# An antibody Fv against an Arthrobacter metalloprotease

Target metalloprotease: MKLIIFRGGGFAGMVARTELDAKSLPRDDAKTFASEIARANLRDEPPPVPEKSWPDAQHYELCLEESGPTLNVRYSEESLPEDVRLLMAWVDGRPERVESIGP

Starting Fv, numbered sequentially along each chain: VH: EVQLVQSGAEVKKPGESLKISCKGSGYTNTNYFVGWVRQMPGKGLEWMGIIFLGLGLARYSPSFQGQVTISADKSITTAYLQWSSLKASDTAMYYCARGSSESGEGFAYWGQGTLVTVSS VL: DIVMTQTPLSSPVTLGQPASISCRSSQSLVNSNGNNVLSWLQQRPGQPPRLLIYKASDRASGVPDRFSGSGAGTDFTLKISRVEAEDVGVYYCMQSLQLPVTFGGGTKVEIK

In silico complex, binder last:
């Protein structure tokens, strides 16, 4: 189970990338990670309509990699659900995360 | 209203260190890039680099890579520009600027500038 | 790197007359959404730069309608329909399509 979060204001084609792999976590934290992902309802919510303005507009994209097909979900700043915001905040607090900026 | 407030003017000698700041107000979201721009006396604008405030990760212009450090403290919405050893050629006006999240406006918001004077 | 070439270097203008500033990029500034990622900045004497125009033709908030931008791809123009005393300063084009961000060399507008 791996979550990738893309963030960016569309400046110069640049996005910020945060990646967390459950394999990098202590066992109890990996359980919490799975619970936070489940609570975010990434699979059960209708995907937002894609916009061609990304990366020119402020977006959040979450890419969930599991044993099945990769799940990709996009949100605007205004459409970001609270439980998705909490998931991202939890991931952002983890020292095991990998962060980068790029195209 | 978004505002960027920079630290005050500096008079330094060659070899001294310096850290100048750019504090944002009117927003709390840290999902923005803040850029640093140099203007040497009587010259045009030069892009030095950017930082994503929320991650503290920077990209540099090739001309400034290794010459300066760009950093951030997201808890106070502040970006920094830092020299470990100033040169007389670092005498310039330094601006911070922030892009808008909504329109692709490039650098929509500018700080007032910080004058750095380096002389023996 | 995208090179930005700006002409003229200096534009002395009689008050109330038009001014026109050209900017040419070394490659297309069109992004994947079809937008031209070209900005115009104004720097009045002793002041920081100010955003005037973005996306080649859109005026920033609070910018008078005597400022207009046009062009696409690699050729862009800033026009001031009737120059006022407060318009004195240096004007820069800027691309933020990709890093490194690059600026034109500037055009000084002054009253003759």

All structures and binding outcomes here were predicted by computer, not measured.

## The heavy chain at the target's Ile101 strand

Round 1 made heavy-chain Leu57Thr in CDR-H2, where leucine had rested against target Glu99, Ser100 and Ile101. The variant ranked lower than the starting design, which remained the reference, the best design so far. Threonine reached only target Ile101, suggesting that a shorter, more polar side chain covered too little of this strand.

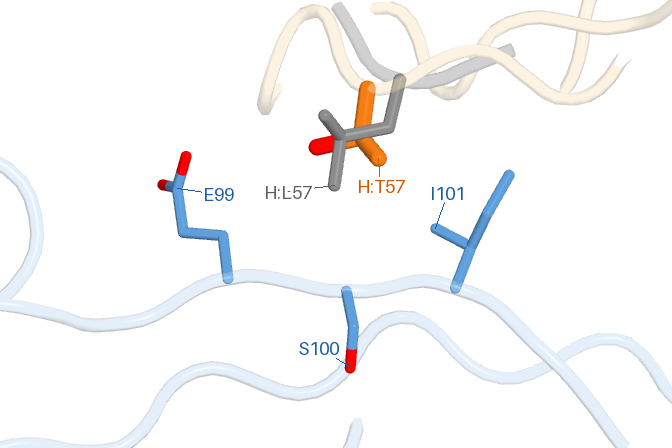
Heavy-chain Leu57Thr beside target Glu99, Ser100 and Ile101, with the old side chain gray, the new one orange and target residues blue. Dashes in these pictures mark polar contacts in a single prediction; the discussion ignores those that don't recur across predictions.

Round 2 combined heavy-chain Leu57Ser with Phe33Leu in CDR-H1, whose ring had touched target Phe11, Met14 and Ile101. The result was a far poorer predicted binder. No reliable pose emerged. Shrinking two hydrophobic side chains probably removed too much packing, though their effects could not be separated.

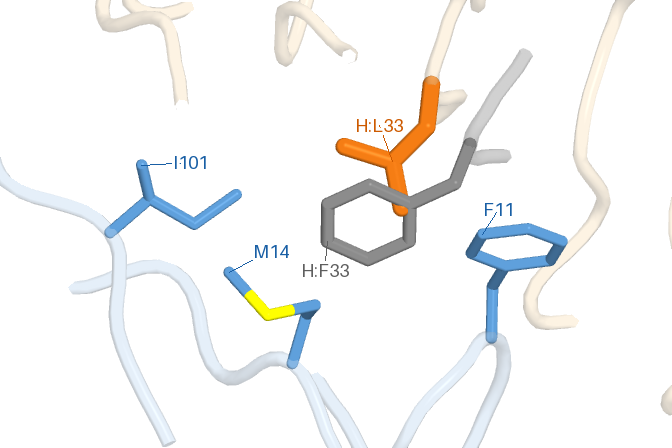
Heavy-chain Phe33Leu with target Phe11, Met14 and Ile101.

## Around target Phe11 and Asp56

Round 3 introduced heavy-chain Gly106Trp in CDR-H3, where glycine had only grazed target Phe11. The change was predicted to be neutral and was not kept. Tryptophan lay against target Gly10 and Phe11 and hydrogen-bonded to the Gly9 backbone. However, the pose shifted and heavy-chain Asn31 lost its hydrogen bond to target Tyr60, perhaps cancelling the gain.

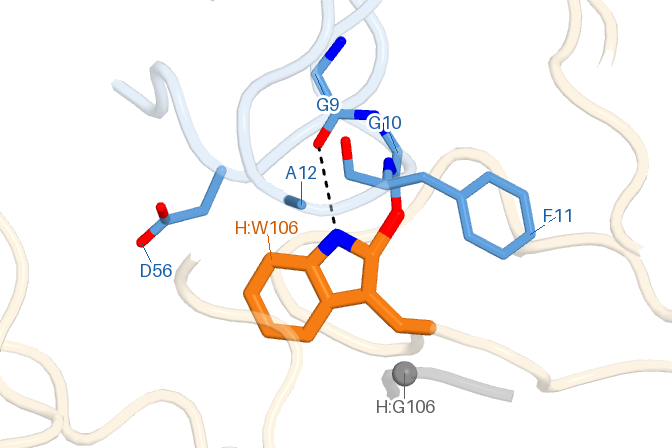
Heavy-chain Gly106Trp with target Gly9, Gly10 and Phe11.

Round 4 tried light-chain Ser96Phe in CDR-L3, replacing a serine that sat against target Phe11. It ranked lower. Phenylalanine kept that contact and added a backbone hydrogen bond with target Ala12, so the contacts did not explain the drop; the ring may have been too bulky beside this target loop.

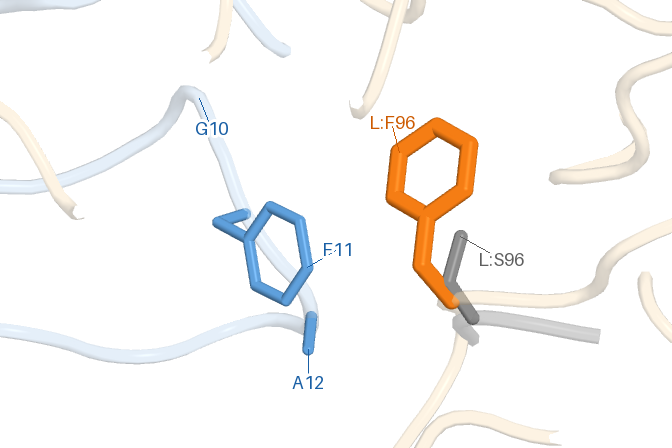
Light-chain Ser96Phe with target Gly10, Phe11 and Ala12.

In round 5, light-chain Asn31Ser replaced a CDR-L1 residue hydrogen-bonded to target Asp56. The ranking hardly moved, and the reference stayed. Serine made no lasting contact, implying that the hydrogen bond contributed little, as is common where water can substitute.

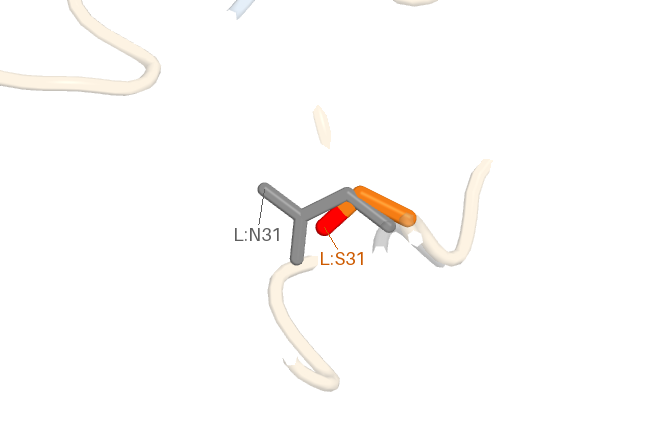
Light-chain Asn31Ser, with the old binder overlaid on the new pose.

Round 6 made heavy-chain Phe33Gln, removing the ring that met target Phe11, Met14 and Ile101. This was predicted to be strongly deleterious. Glutamine touched target Gly10 and hydrogen-bonded to the Phe11 backbone. In the shifted pose, heavy-chain Arg98 and Tyr109 engaged target Asp56, while light-chain Ser96 left target Phe11. New polar contacts apparently could not replace aromatic packing on this hydrophobic patch.

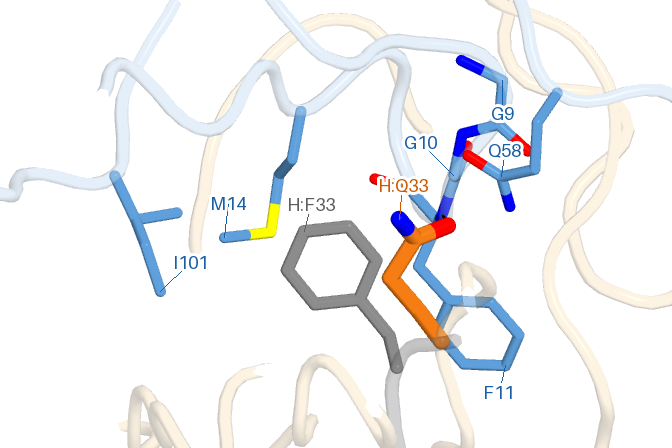
Heavy-chain Phe33Gln with target Gly10, Phe11, Met14 and Ile101.

Round 7 paired light-chain Ser96Asp and Leu97Gly. The serine had contacted target Phe11, while the leucine had only brushed Ala12 and Gly13. The pair ranked level with the reference and was set aside. Aspartate still met target Phe11, and glycine remained peripheral. Heavy-chain Tyr32, Ser100 and Ser101 gained hydrogen bonds to the target backbone, without evident benefit. Light-chain position 96 seemed to tolerate a compact side chain.

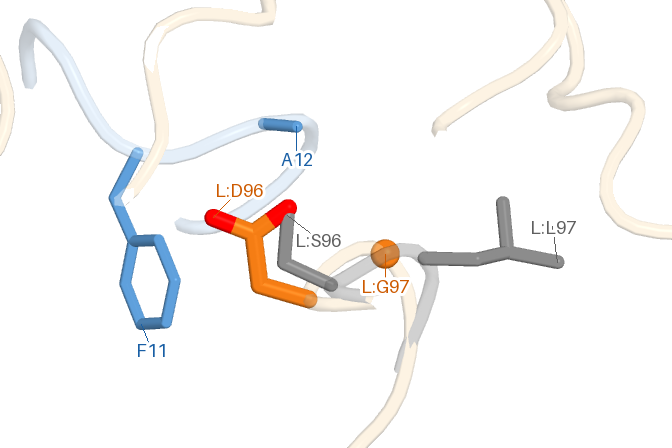
Light-chain Ser96Asp and Leu97Gly near target Phe11 and Ala12, with the old binder overlaid on the new pose.

## CDR-H2 on the target strands, and CDR-H3

Round 8 tested heavy-chain Phe52Met, where the ring had covered target Ala16. The variant was a poorer predicted binder. Methionine reached both target Arg7 and Ala16, and heavy-chain Ser101 gained contacts with target Pro55 and Asp56. These additions left the decline unexplained, although a flexible chain may fit this surface less well than a rigid phenyl ring.

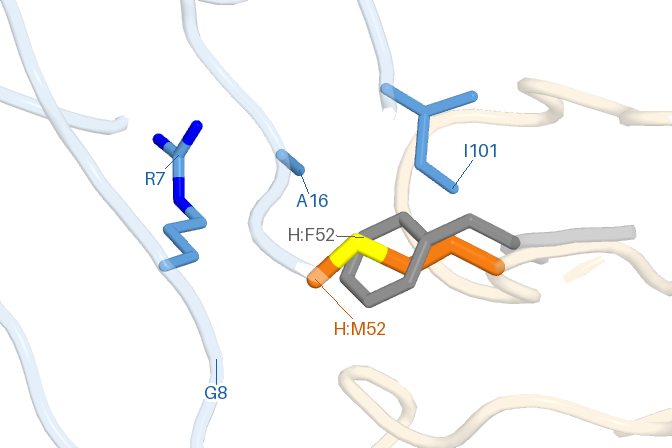
Heavy-chain Phe52Met with target Arg7, Ala16 and Ile101.

Round 9 brought heavy-chain Ser101Gly and Phe107Tyr together in CDR-H3. Serine had held target Gln58 through packing and a backbone hydrogen bond, and phenylalanine had leaned on target Phe11. The pair ranked higher and became the reference. Tyrosine preserved the aromatic contact, while glycine gave up target Gln58 and merely skimmed Gly9. The pose shifted, bringing heavy-chain Ser100 onto target Pro55 and heavy-chain Glu102 onto target Lys52. Glycine's flexibility may have let the loop resettle, but neither change was tested alone.

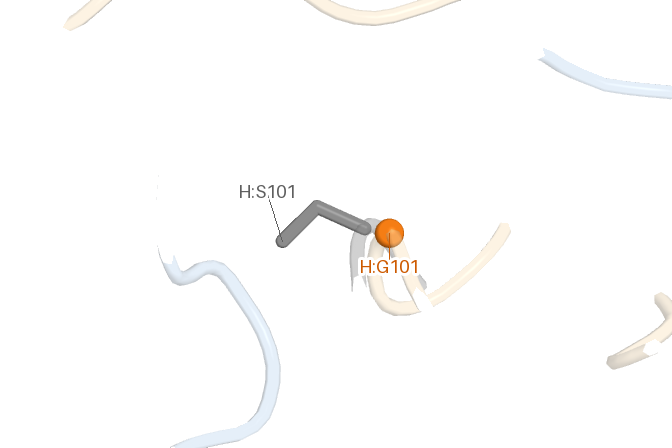
Heavy-chain Ser101Gly, with the old binder overlaid on the new pose.

Round 10 combined heavy-chain Leu57Phe and Arg98Pro. Leucine had spanned target Glu99 to Ile101, and the CDR-H3 arginine had formed a salt bridge with target Asp56. This design ranked far lower. Phenylalanine retained the strand contacts, but proline made no stable contact, and a shifted pose lost the packing on target Pro55 and Lys52. The missing charge or proline's constrained backbone could have been responsible, though phenylalanine may have contributed.

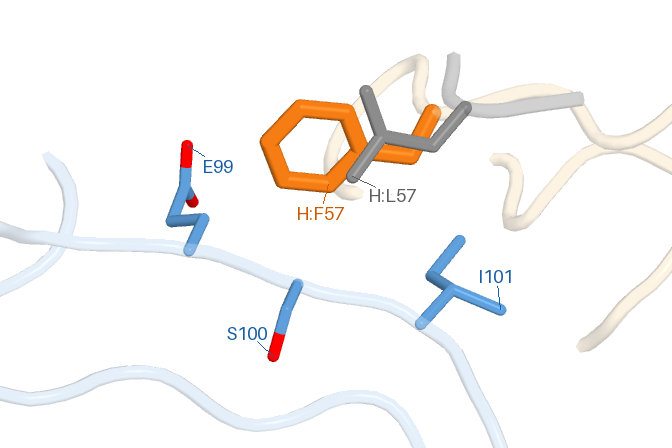
Heavy-chain Leu57Phe with target Glu99, Ser100 and Ile101.

In round 11, heavy-chain Phe52Trp enlarged a ring that now touched target Arg7, Ala16 and Ile101. A much poorer predicted binder resulted. Tryptophan kept the first two partners but lost Ile101; heavy-chain Asn31 also left target Arg7, and heavy-chain Glu102 left target Lys52. Together with methionine, this suggested a site matched to phenylalanine's size and shape.

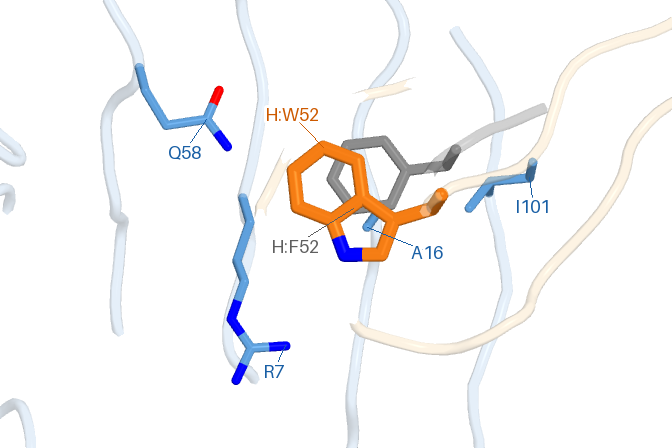
Heavy-chain Phe52Trp with target Arg7, Ala16 and Ile101.

Round 12 made heavy-chain Leu55Phe in CDR-H2, where the reference's leucine touched only target Glu99. The change was predicted to be beneficial and was carried into the reference. Phenylalanine spread across target Ala16, Arg17, Glu99 and Ser100. Its broad face probably bridged the two strands more fully, outweighing the lost contact between heavy-chain Ser100 and target Pro55.

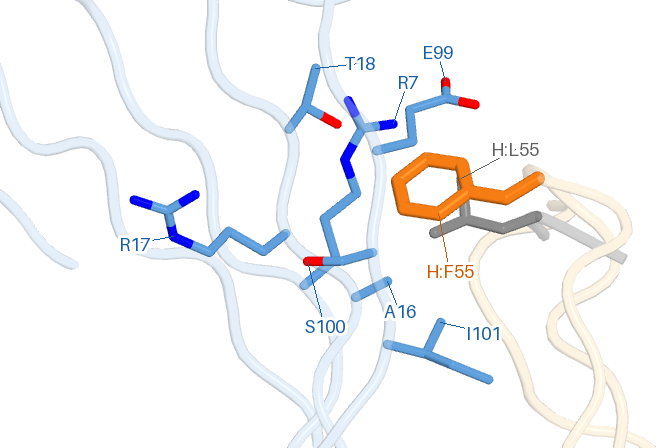
Heavy-chain Leu55Phe with target Ala16, Arg17, Glu99 and Ser100.

## Around target Met14

Round 13 tried heavy-chain Phe33Trp, where phenylalanine now rested on target Met14 and Ile101. It ranked about the same and was not adopted. Tryptophan added target Gly10, Phe11, Val15 and Ala16 to those partners. Elsewhere, a backbone hydrogen bond formed between heavy-chain Gly101 and target Pro55, while one between light-chain Ser96 and target Ala12 disappeared. Aromatic character seemed to matter more than extra area.

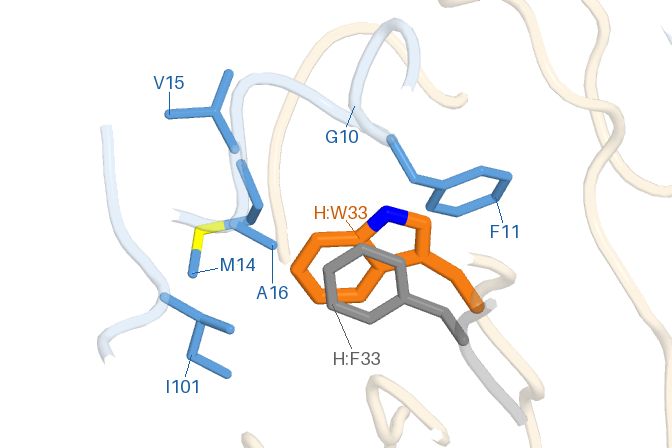
Heavy-chain Phe33Trp with target Phe11, Met14, Ala16 and Ile101.

Round 14 joined heavy-chain Tyr32Asn in CDR-H1 with light-chain Leu99Phe in CDR-L3. Tyrosine had lain against target Gln58, and leucine against target Ala12 and Met14. The combination was predicted to be deleterious. Asparagine scarcely reached target Gln58, while phenylalanine kept Met14 and met Ala12 through a backbone hydrogen bond. Heavy-chain Arg59 lost its hydrogen bond to the target Ile101 backbone. That loss or the missing tyrosine packing may have mattered, but neither change was isolated.

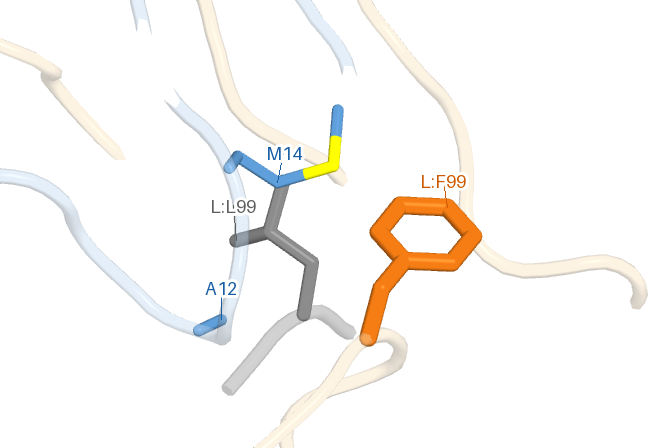
Light-chain Leu99Phe with target Ala12 and Met14.

Round 15 combined heavy-chain Phe33Met and Glu102Gln. The ring had contacted target Met14 and Ile101, whereas the CDR-H3 glutamate had hardly reached target Gly10. The design ranked lower. Methionine touched target Phe11, Met14 and Ile101, and glutamine stayed at the margin. The contacts offered no clear cause, though a preference for an aromatic at heavy-chain position 33 would fit the earlier rounds.

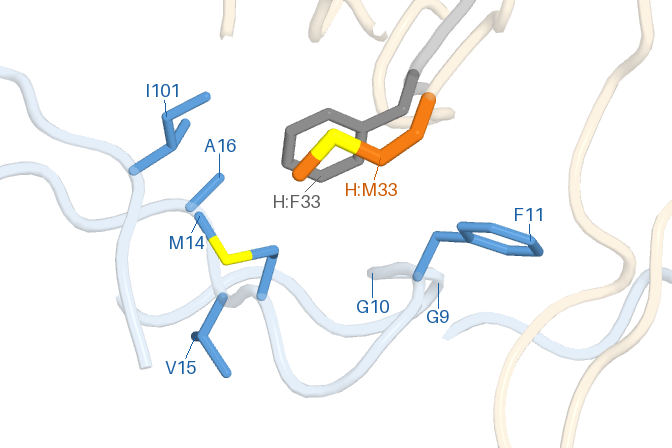
Heavy-chain Phe33Met with target Phe11, Met14 and Ile101.

Round 16 made light-chain Leu99Val, shortening the side chain beside target Ala12 and Met14. Predicted to be neutral, it left the reference unchanged. Valine still touched target Met14 and formed a backbone hydrogen bond with Ala12, so a smaller aliphatic residue appeared sufficient.

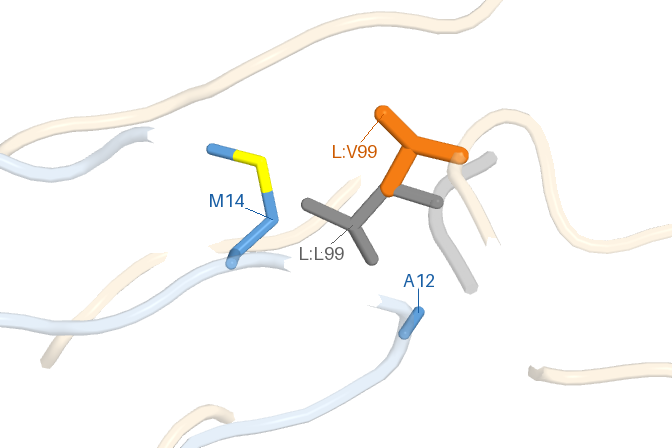
Light-chain Leu99Val with target Ala12 and Met14.

## The whole interface

The best design was the round 12 reference, carrying heavy-chain Leu55Phe, Ser101Gly and Phe107Tyr. It was a far better predicted binder than the start, with a confidently modelled interface.

Final Fv: VH: EVQLVQSGAEVKKPGESLKISCKGSGYTNTNYFVGWVRQMPGKGLEWMGIIFLGFGLARYSPSFQGQVTISADKSITTAYLQWSSLKASDTAMYYCARGSGESGEGYAYWGQGTLVTVSS VL: DIVMTQTPLSSPVTLGQPASISCRSSQSLVNSNGNNVLSWLQQRPGQPPRLLIYKASDRASGVPDRFSGSGAGTDFTLKISRVEAEDVGVYYCMQSLQLPVTFGGGTKVEIK

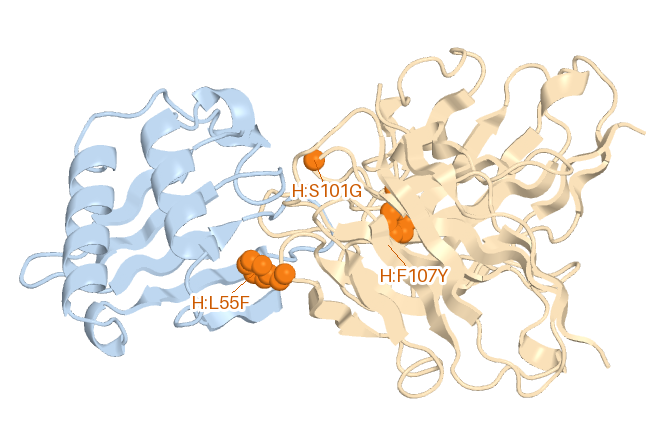
The final complex, with the target pale blue, the binder pale orange and side chains that differ from the start as orange spheres.

The predictions favored hydrophobic cover over the target's Phe11–Met14 loop and neighbouring strands. On the heavy chain, that meant an aromatic at 33 against target Met14 and Ile101, phenylalanine at 52 over target Ala16, phenylalanine at 55 across the strands, and leucine rather than threonine at 57. Heavy-chain Gly101 and Tyr107 were favored as a pair, with the tyrosine joining heavy-chain Ile50 and light-chain Ser96 and Val101 around target Phe11. Heavy-chain Asn29, Asn31 and Arg59 supplied hydrogen bonds but were never varied.

The light chain tolerated serine at 31, a compact residue at 96 and valine at 99. The predictions argued against removing the ring at heavy-chain 33, methionine or tryptophan at heavy-chain 52, phenylalanine at light-chain 96 and, less certainly, proline at heavy-chain 98. They rewarded well-fitted hydrophobic side chains more consistently than added hydrogen bonds.